How does a protein grip a surface that mixes large, greasy tryptophan rings with long, positively charged arginines? The rings need close nonpolar cover, while the arginines and the exposed backbone beside them need polar partners. That is the problem posed by this site on a DUF5655 domain-containing protein from Actinomycetota, and the binder here is a nanobody.

The target sequence, which may be one domain of the protein: MDRWTVEDALEDSRCGLAVHEAVLAALRTAGPVEVHPTRTQVAYRRRRAFAWLWWPGRWLRHPTADVVLTVSLGRVDDSPRWKEVVHPTRLHWVHHLEVSTAADVDAQVAAWLREAYDRAG

The starting nanobody: EVQLVESGGGLVQPGGSLRLSCAASDYTFSDYGMGWYRQAPGKGREFVAAISLGGGTEYADSVKGRFTISRDNSKNTVYLQMNSLRAEDTAVYYCAALKSPFPYGAYWGQGTQVTVSS

Modelled complex:
């Protein structure tokens, strides 16, 4: 069985580990969260994954952000901060947020993470 | 946009081998990670293998040890070497140019059929 770390998933990003810690801090008041790193991404889970952190430089030679935080909501959020919103399944809208620093995980992002967390329970 | 054409599919007996190729006609081939997915009749499209820009590879557990993904940027081509083929490997195989770890954002080829039957 392959074992991957958060560092493996976010290798070569400048701020990925700091953003990961900021996501955990934002979720601390929501409750327990499981962290499931793979080779390519860090998944944040309850009964299912509800958010992911990943390094776009693994796939794109010219990424526009250092890392991407992806949040699954049961609705479309209209914020202009989202790079892209995709509707892969009937019940889930996947929102991609470009992140340049840990400070980008602010109160608004924390609220989105808590909404996703509550829905994944 | 990226245009991808798969080839190398066919009919093969269990235990046999095939090598799939995926040629990209876009000059930006080297700007993407690449992958292979497959879809059996009546089933969803499932991950098979991926190769990142840095050359790191990932495989589905069901193919690990039997399949090898590789790429040749000078030929704008990604390969899937499939050994020890089994009936359950029967599917249409799709090449993908990847932008993320999620399949829904990829550019896809049209697919090549692999059939493993005695």

Residues are numbered sequentially along each chain, without an antibody numbering scheme. All structures and all rises and falls in binding are computed predictions, and no measurement has confirmed them.

The site has two parts. One is a short helix, target G57 to W59, which runs into a loop carrying L60, R61 and H62. The other is a face of strands bearing target Q41, W52, W54, T70, V86, V94 and H96, with R39, T40 and P88 in nearby loops. In the starting model, the binder's CDR1 and CDR2 loops lie along the helix and its loop, while CDR3 reaches across to the strands. Each mutant is built on the best design so far and compared with it.

Q: What happens when P101L replaces the proline in the binder's CDR3 with leucine?

A: The mutant is predicted to bind more weakly. Binder P101 rests against target Q41, W54 and W59, where the strands meet the helix. With leucine, the nanobody cannot be placed reliably, so there are no new contacts to inspect. Proline offers a compact ring to the tryptophans and also restrains its own backbone, and leucine may lose both benefits. The edit is dropped.

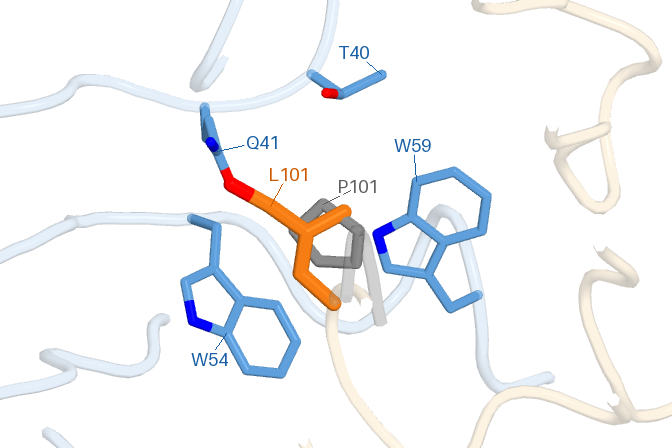
P101L is shown near target T40, Q41, W54 and W59, with the old side chain in gray, the new one in orange and target residues in blue. Only one of the repeated predictions is pictured each time, with dashes for its possible hydrogen bonds; the text counts only contacts that most of the models share.

Q: What does G105T, further along CDR3, do?

A: Computed binding stays about the same. Neither glycine nor threonine at binder position 105 makes a lasting contact with the target, so there seems to be room for a side chain but nothing for it to hold. The starting design remains the best so far.

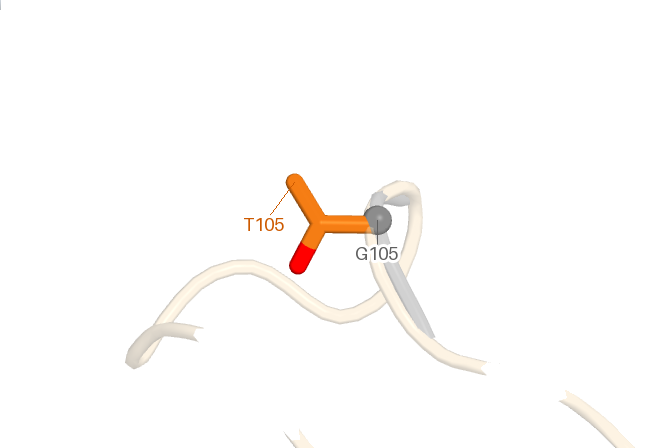
G105T is shown with no target residue close enough to be drawn.

Q: How does the binder respond to S30W, a large ring in CDR1?

A: Predicted binding is essentially unchanged. Binder S30 hydrogen-bonds to target R61 through its backbone, and W30 does the same. A backbone bond can survive a very different side chain, and the ring finds no contact of its own. The edit is not kept.

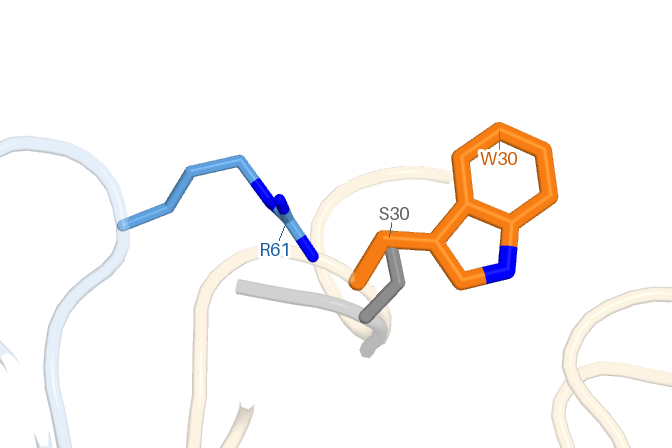
S30W is shown beside target R61.

Q: What if L53Q in CDR2 and F102Y in CDR3 are made together?

A: Computed binding goes down. Binder L53 forms a backbone-to-backbone hydrogen bond with target R58 and lies against R58 through R61. Binder F102 nestles among target W52, W54, T70 and H96. The mutant has no dependable bound arrangement. Both edits put polar groups into close-fitting positions, which could be costly if those groups find no partners, but their effects cannot be separated. Neither is kept.

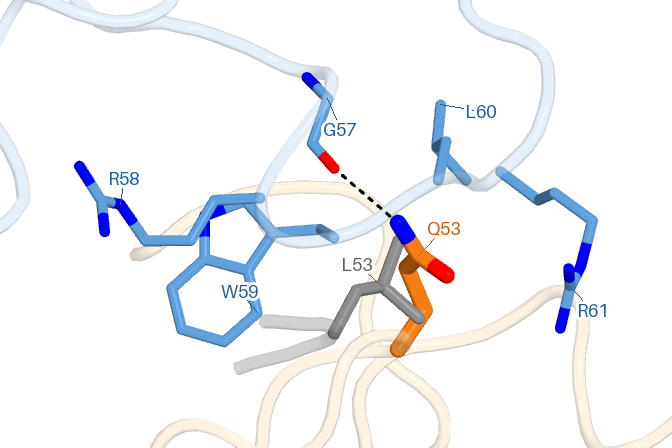
L53Q is shown with target G57, R58, W59, L60 and R61.

Q: What comes of S100T, which adds a methyl group in CDR3?

A: This mutant is predicted to bind more weakly. Binder S100 sits against target W54, and with threonine the model no longer settles on a binding position. Threonine keeps the hydroxyl but branches next to the backbone, which may crowd the tryptophan or alter the loop's shape. Serine stays.

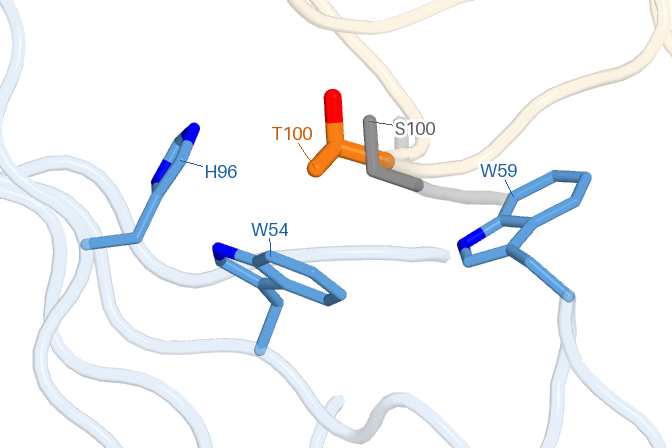
S100T is shown near target W54, W59 and H96.

Q: What is the effect of T57V in CDR2?

A: It makes no real difference to computed binding. Binder T57 only grazes target R39, and valine has no persistent contact at all. Exchanging a hydroxyl for a methyl seems to matter little at this fringe of the interface, and the edit is left behind.

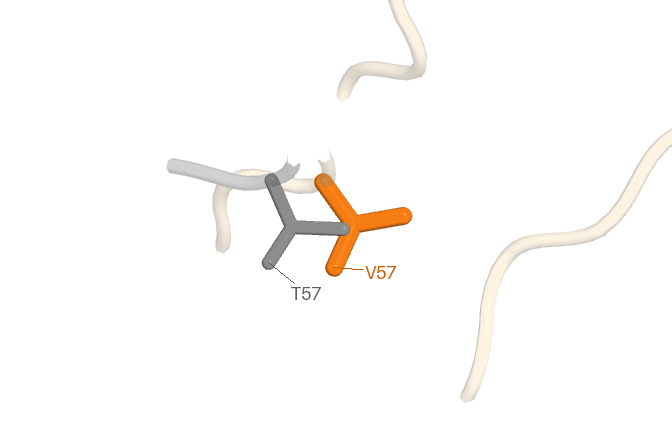
T57V is shown without target residues, as none is near enough.

Q: How does L98N, near the start of CDR3, fare?

A: Predicted binding weakens. Binder L98 leans on target W59, and the asparagine mutant yields no trustworthy complex. A shorter, polar amide is probably a poor substitute for leucine's hydrocarbon against an indole ring. Leucine is retained.

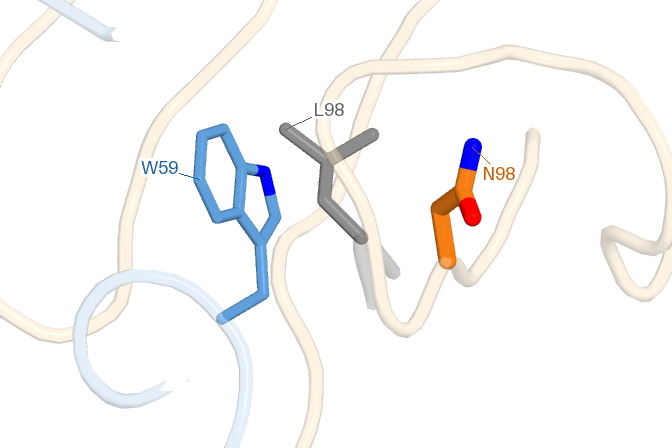
L98N is shown beside target W59.

Q: What about G33Q in CDR1 combined with L98P in CDR3?

A: The pair is predicted to bind more weakly. Both binder positions address target W59, G33 by a hydrogen bond between backbones and L98 by its side chain. The mutant's placement is too uncertain to show what replaces these contacts. Glutamine adds bulk where the chains come close, and proline shortens the side chain and constrains the backbone, so either could be responsible. Both are discarded.

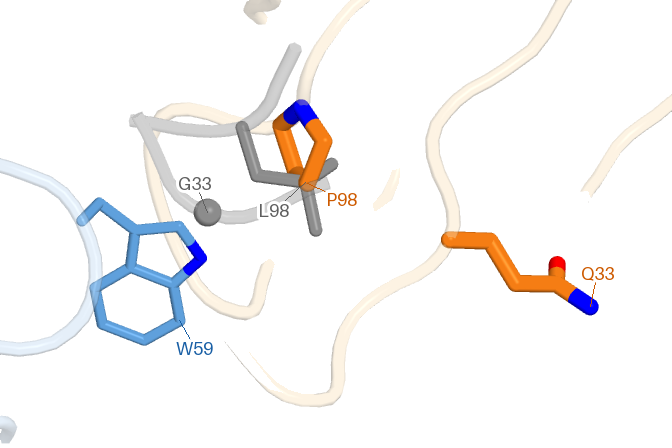
L98P and G33Q are shown with target W59.

Q: What does S52Y, an aromatic ring in CDR2, do?

A: The mutant is predicted to bind more tightly. Binder S52 contacts only target R58, whereas Y52 keeps that contact and extends to target R39 and T40. Tyrosine suits arginine-rich surfaces, since its flat ring can lie along the charged groups and its hydroxyl tolerates water. The wider coverage plausibly explains the gain. S52Y is carried forward in the new best design so far.

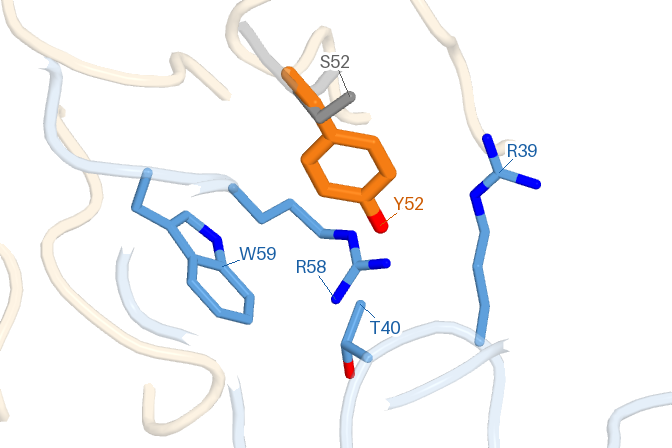
S52Y is shown among target R39, T40, R58 and W59.

Q: How do L98I and Y104R, both in CDR3, work out together?

A: Computed binding falls. In the best design so far, binder L98 touches target W59, and binder Y104 covers target V86 and P88. No convincing docked structure emerges for the mutant. Isoleucine moves the branch of the side chain, and arginine brings a charge to a nonpolar patch. Either might disturb the fit, and neither is kept.

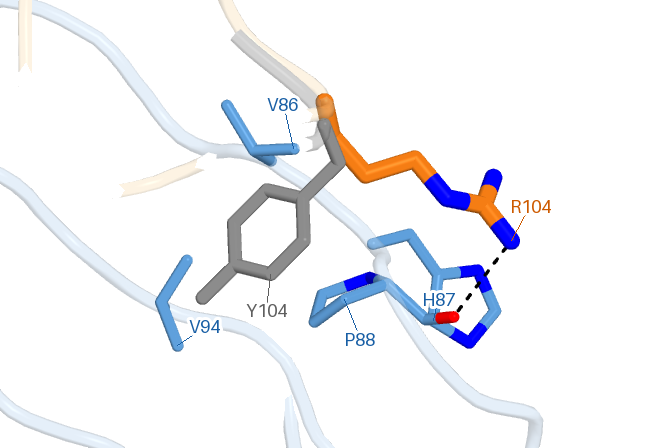
Y104R is shown near target V86, H87, P88 and V94.

Q: What happens when D31S takes a negative charge out of CDR1?

A: The mutant is predicted to bind more weakly. Binder D31 engages target R61 through a backbone-to-backbone hydrogen bond, close side-chain contact and a salt bridge. S31 preserves only the backbone bond. This suggests that the carboxylate's pairing with the arginine adds something the backbone cannot supply, and aspartate stays.

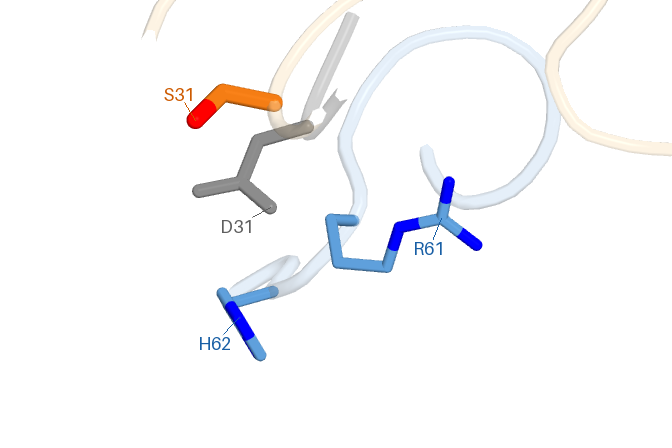
D31S is shown beside target R61 and H62.

Q: What follows from Y32D in CDR1 together with L53F in CDR2?

A: Computed binding goes down sharply. Binder Y32 rests on target L60, and binder L53 spans target R58 through R61. With both changed, the nanobody has no well-defined place on the target. Aspartate puts a charge next to a leucine, while phenylalanine may be too bulky beside the helix, but the loss cannot be assigned to either alone. Both are dropped.

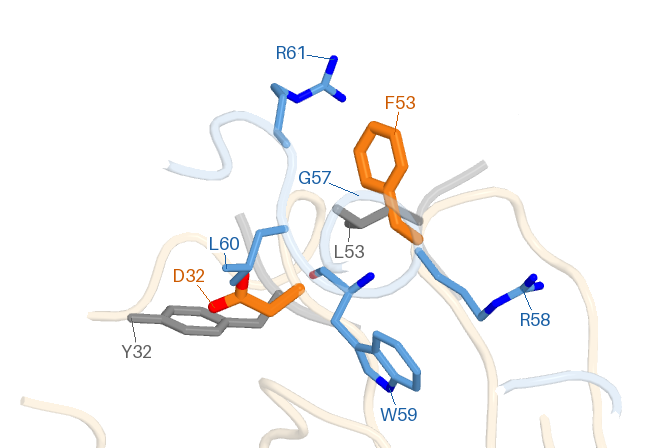
L53F and Y32D are shown with target G57, R58, W59, L60 and R61.

Q: What do E58D in CDR2 and G105T in CDR3 do as a pair?

A: Computed binding goes up. Binder E58 brushes target R39 and T40, the shorter D58 brushes only R39, and position 105 still makes no lasting contact. Elsewhere, binder K64 no longer sits close to target R3, which may relieve repulsion between positive charges. G105T alone changed little in the starting design, hinting that E58D matters, but E58D is never tested alone and the local contacts do not explain the gain. Both edits join S52Y in the best design so far.

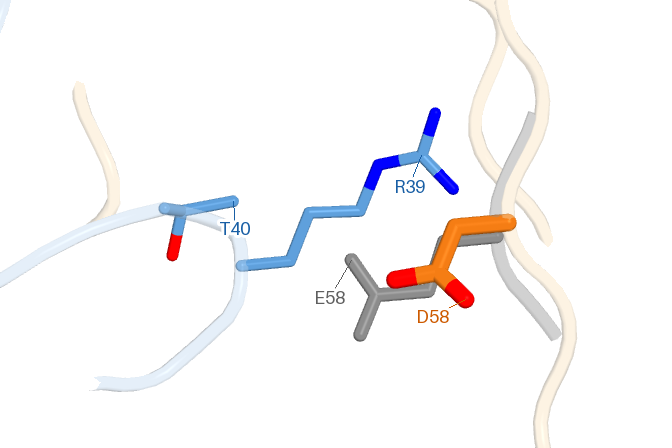
E58D is shown near target R39 and T40.

Q: How does P101M, a flexible side chain in CDR3, fare?

A: It is predicted to bind more weakly. Binder M101 keeps proline's contacts with target Q41, W54 and W59 and adds target W52. Binder D58 also gains a salt bridge to target R39, and binder S100 a backbone hydrogen bond to target W59. These additions do not account for the decline. Since leucine also lost ground here, proline's hold on the loop's shape may be worth more than extra contact. Proline stays.

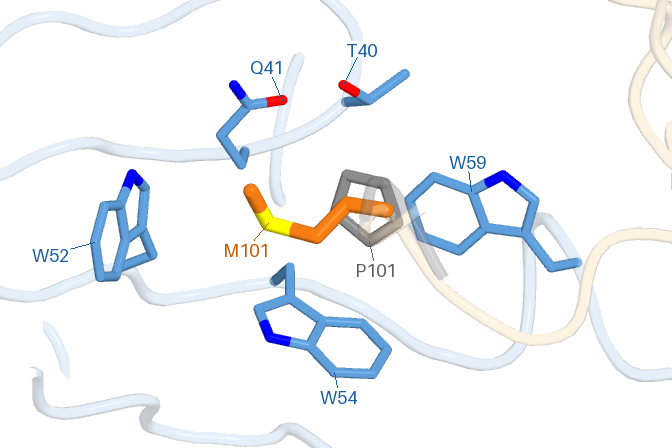
P101M is shown among target T40, Q41, W52, W54 and W59.

Q: What if S30E in CDR1 is paired with F102L in CDR3?

A: The mutant is predicted to bind far more weakly. Binder S30 now hydrogen-bonds to target R61 through both backbone and side chain, and binder F102 fills the space among target W52, W54, T70 and H96. The mutant's binding geometry is unresolved. Position 30 accepted tryptophan earlier, so losing the aromatic ring at 102 is the likelier cause, though glutamate may contribute. Neither edit is kept.

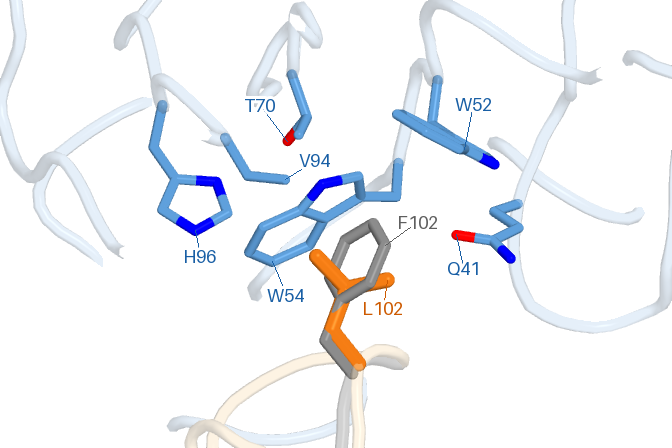
F102L is shown among target Q41, W52, W54, T70, V94 and H96.

Q: What does S100A, which removes a hydroxyl from CDR3, do?

A: Computed binding drops steeply. Binder A100 still touches target W54, as serine does, and binder D58 gains contact with target R39. However, binder Y104 loses a hydrogen bond to target H96, suggesting that the change spreads along CDR3. With threonine also unfavorable, the loop may need both serine's hydroxyl and its small, unbranched shape. Serine is retained.

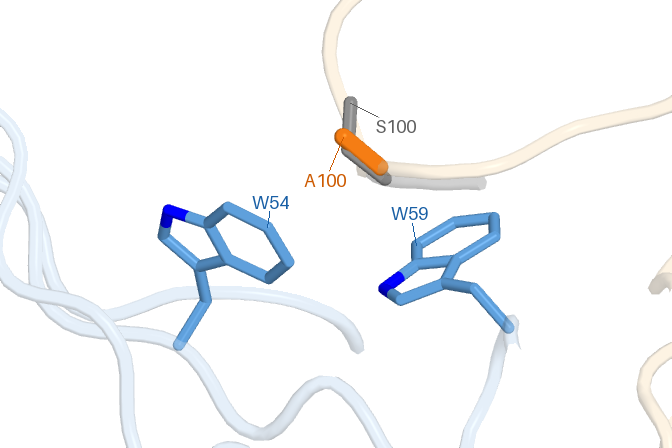
S100A is shown beside target W54 and W59.

Q: What is the effect of L53V, a shorter side chain in CDR2?

A: The mutant is predicted to bind more tightly. Binder V53 keeps the backbone hydrogen bond to target R58 and still lies against R58, W59 and L60, but it no longer reaches R61. A lost contact does not itself explain a gain. Perhaps the compact side chain seats better against the helix, which would fit the poorer results of the pairs containing glutamine or phenylalanine here. The edit is kept.

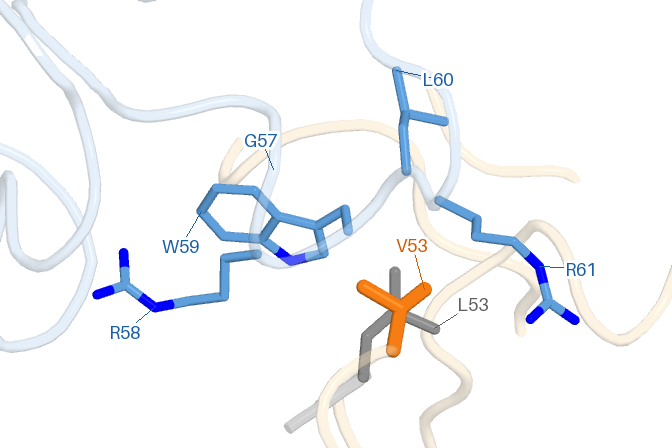
L53V is shown with target G57, R58, W59, L60 and R61.

The best design overall carries S52Y, L53V, E58D and G105T: EVQLVESGGGLVQPGGSLRLSCAASDYTFSDYGMGWYRQAPGKGREFVAAIYVGGGTDYADSVKGRFTISRDNSKNTVYLQMNSLRAEDTAVYYCAALKSPFPYTAYWGQGTQVTVSS

It is predicted to bind far more tightly than the starting nanobody, although its modelled interface is only moderately certain. In this model, binder Y52 lies against target R58 and W59, so its earlier reach to R39 and T40 may not be essential.

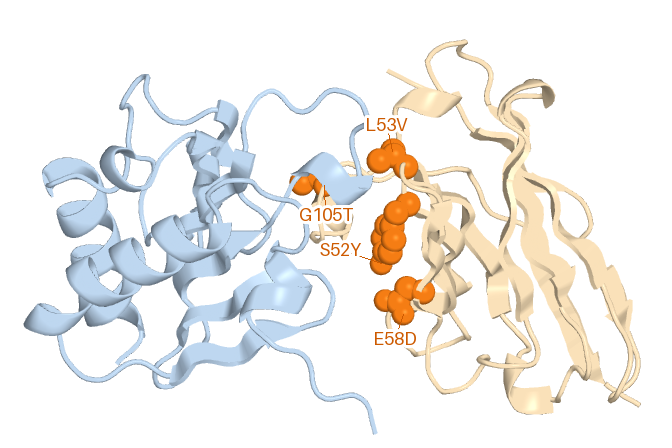
The whole final complex is shown with the target in pale blue, the binder in pale orange and the side chains that differ from the start as orange spheres.

Along the target's helix and loop, the predictions favor backbone hydrogen bonds from binder positions 30, 31, 33 and 53, with an aspartate at 31 to pair with target R61. Around target R58, W59 and L60, they favor tyrosine at binder position 52, compact valine at 53 and leucine at 98. Toward the strands, they favor serine at 100 against target W54 and proline at 101 between target W54 and W59. Binder G33, Y32, F102 and Y104 appear worth keeping, the aromatics covering target L60, the W52 and W54 pocket, and V86 and P88 respectively, though each was changed only in a pair. Binder positions 30, 57 and 105 show some tolerance, and D58 with T105 is favored as a combination.

The predictions argue against putting polar or charged groups on the nonpolar contacts, removing the charge opposite target R61, or reshaping binder S100 and P101, even when an edit adds contacts.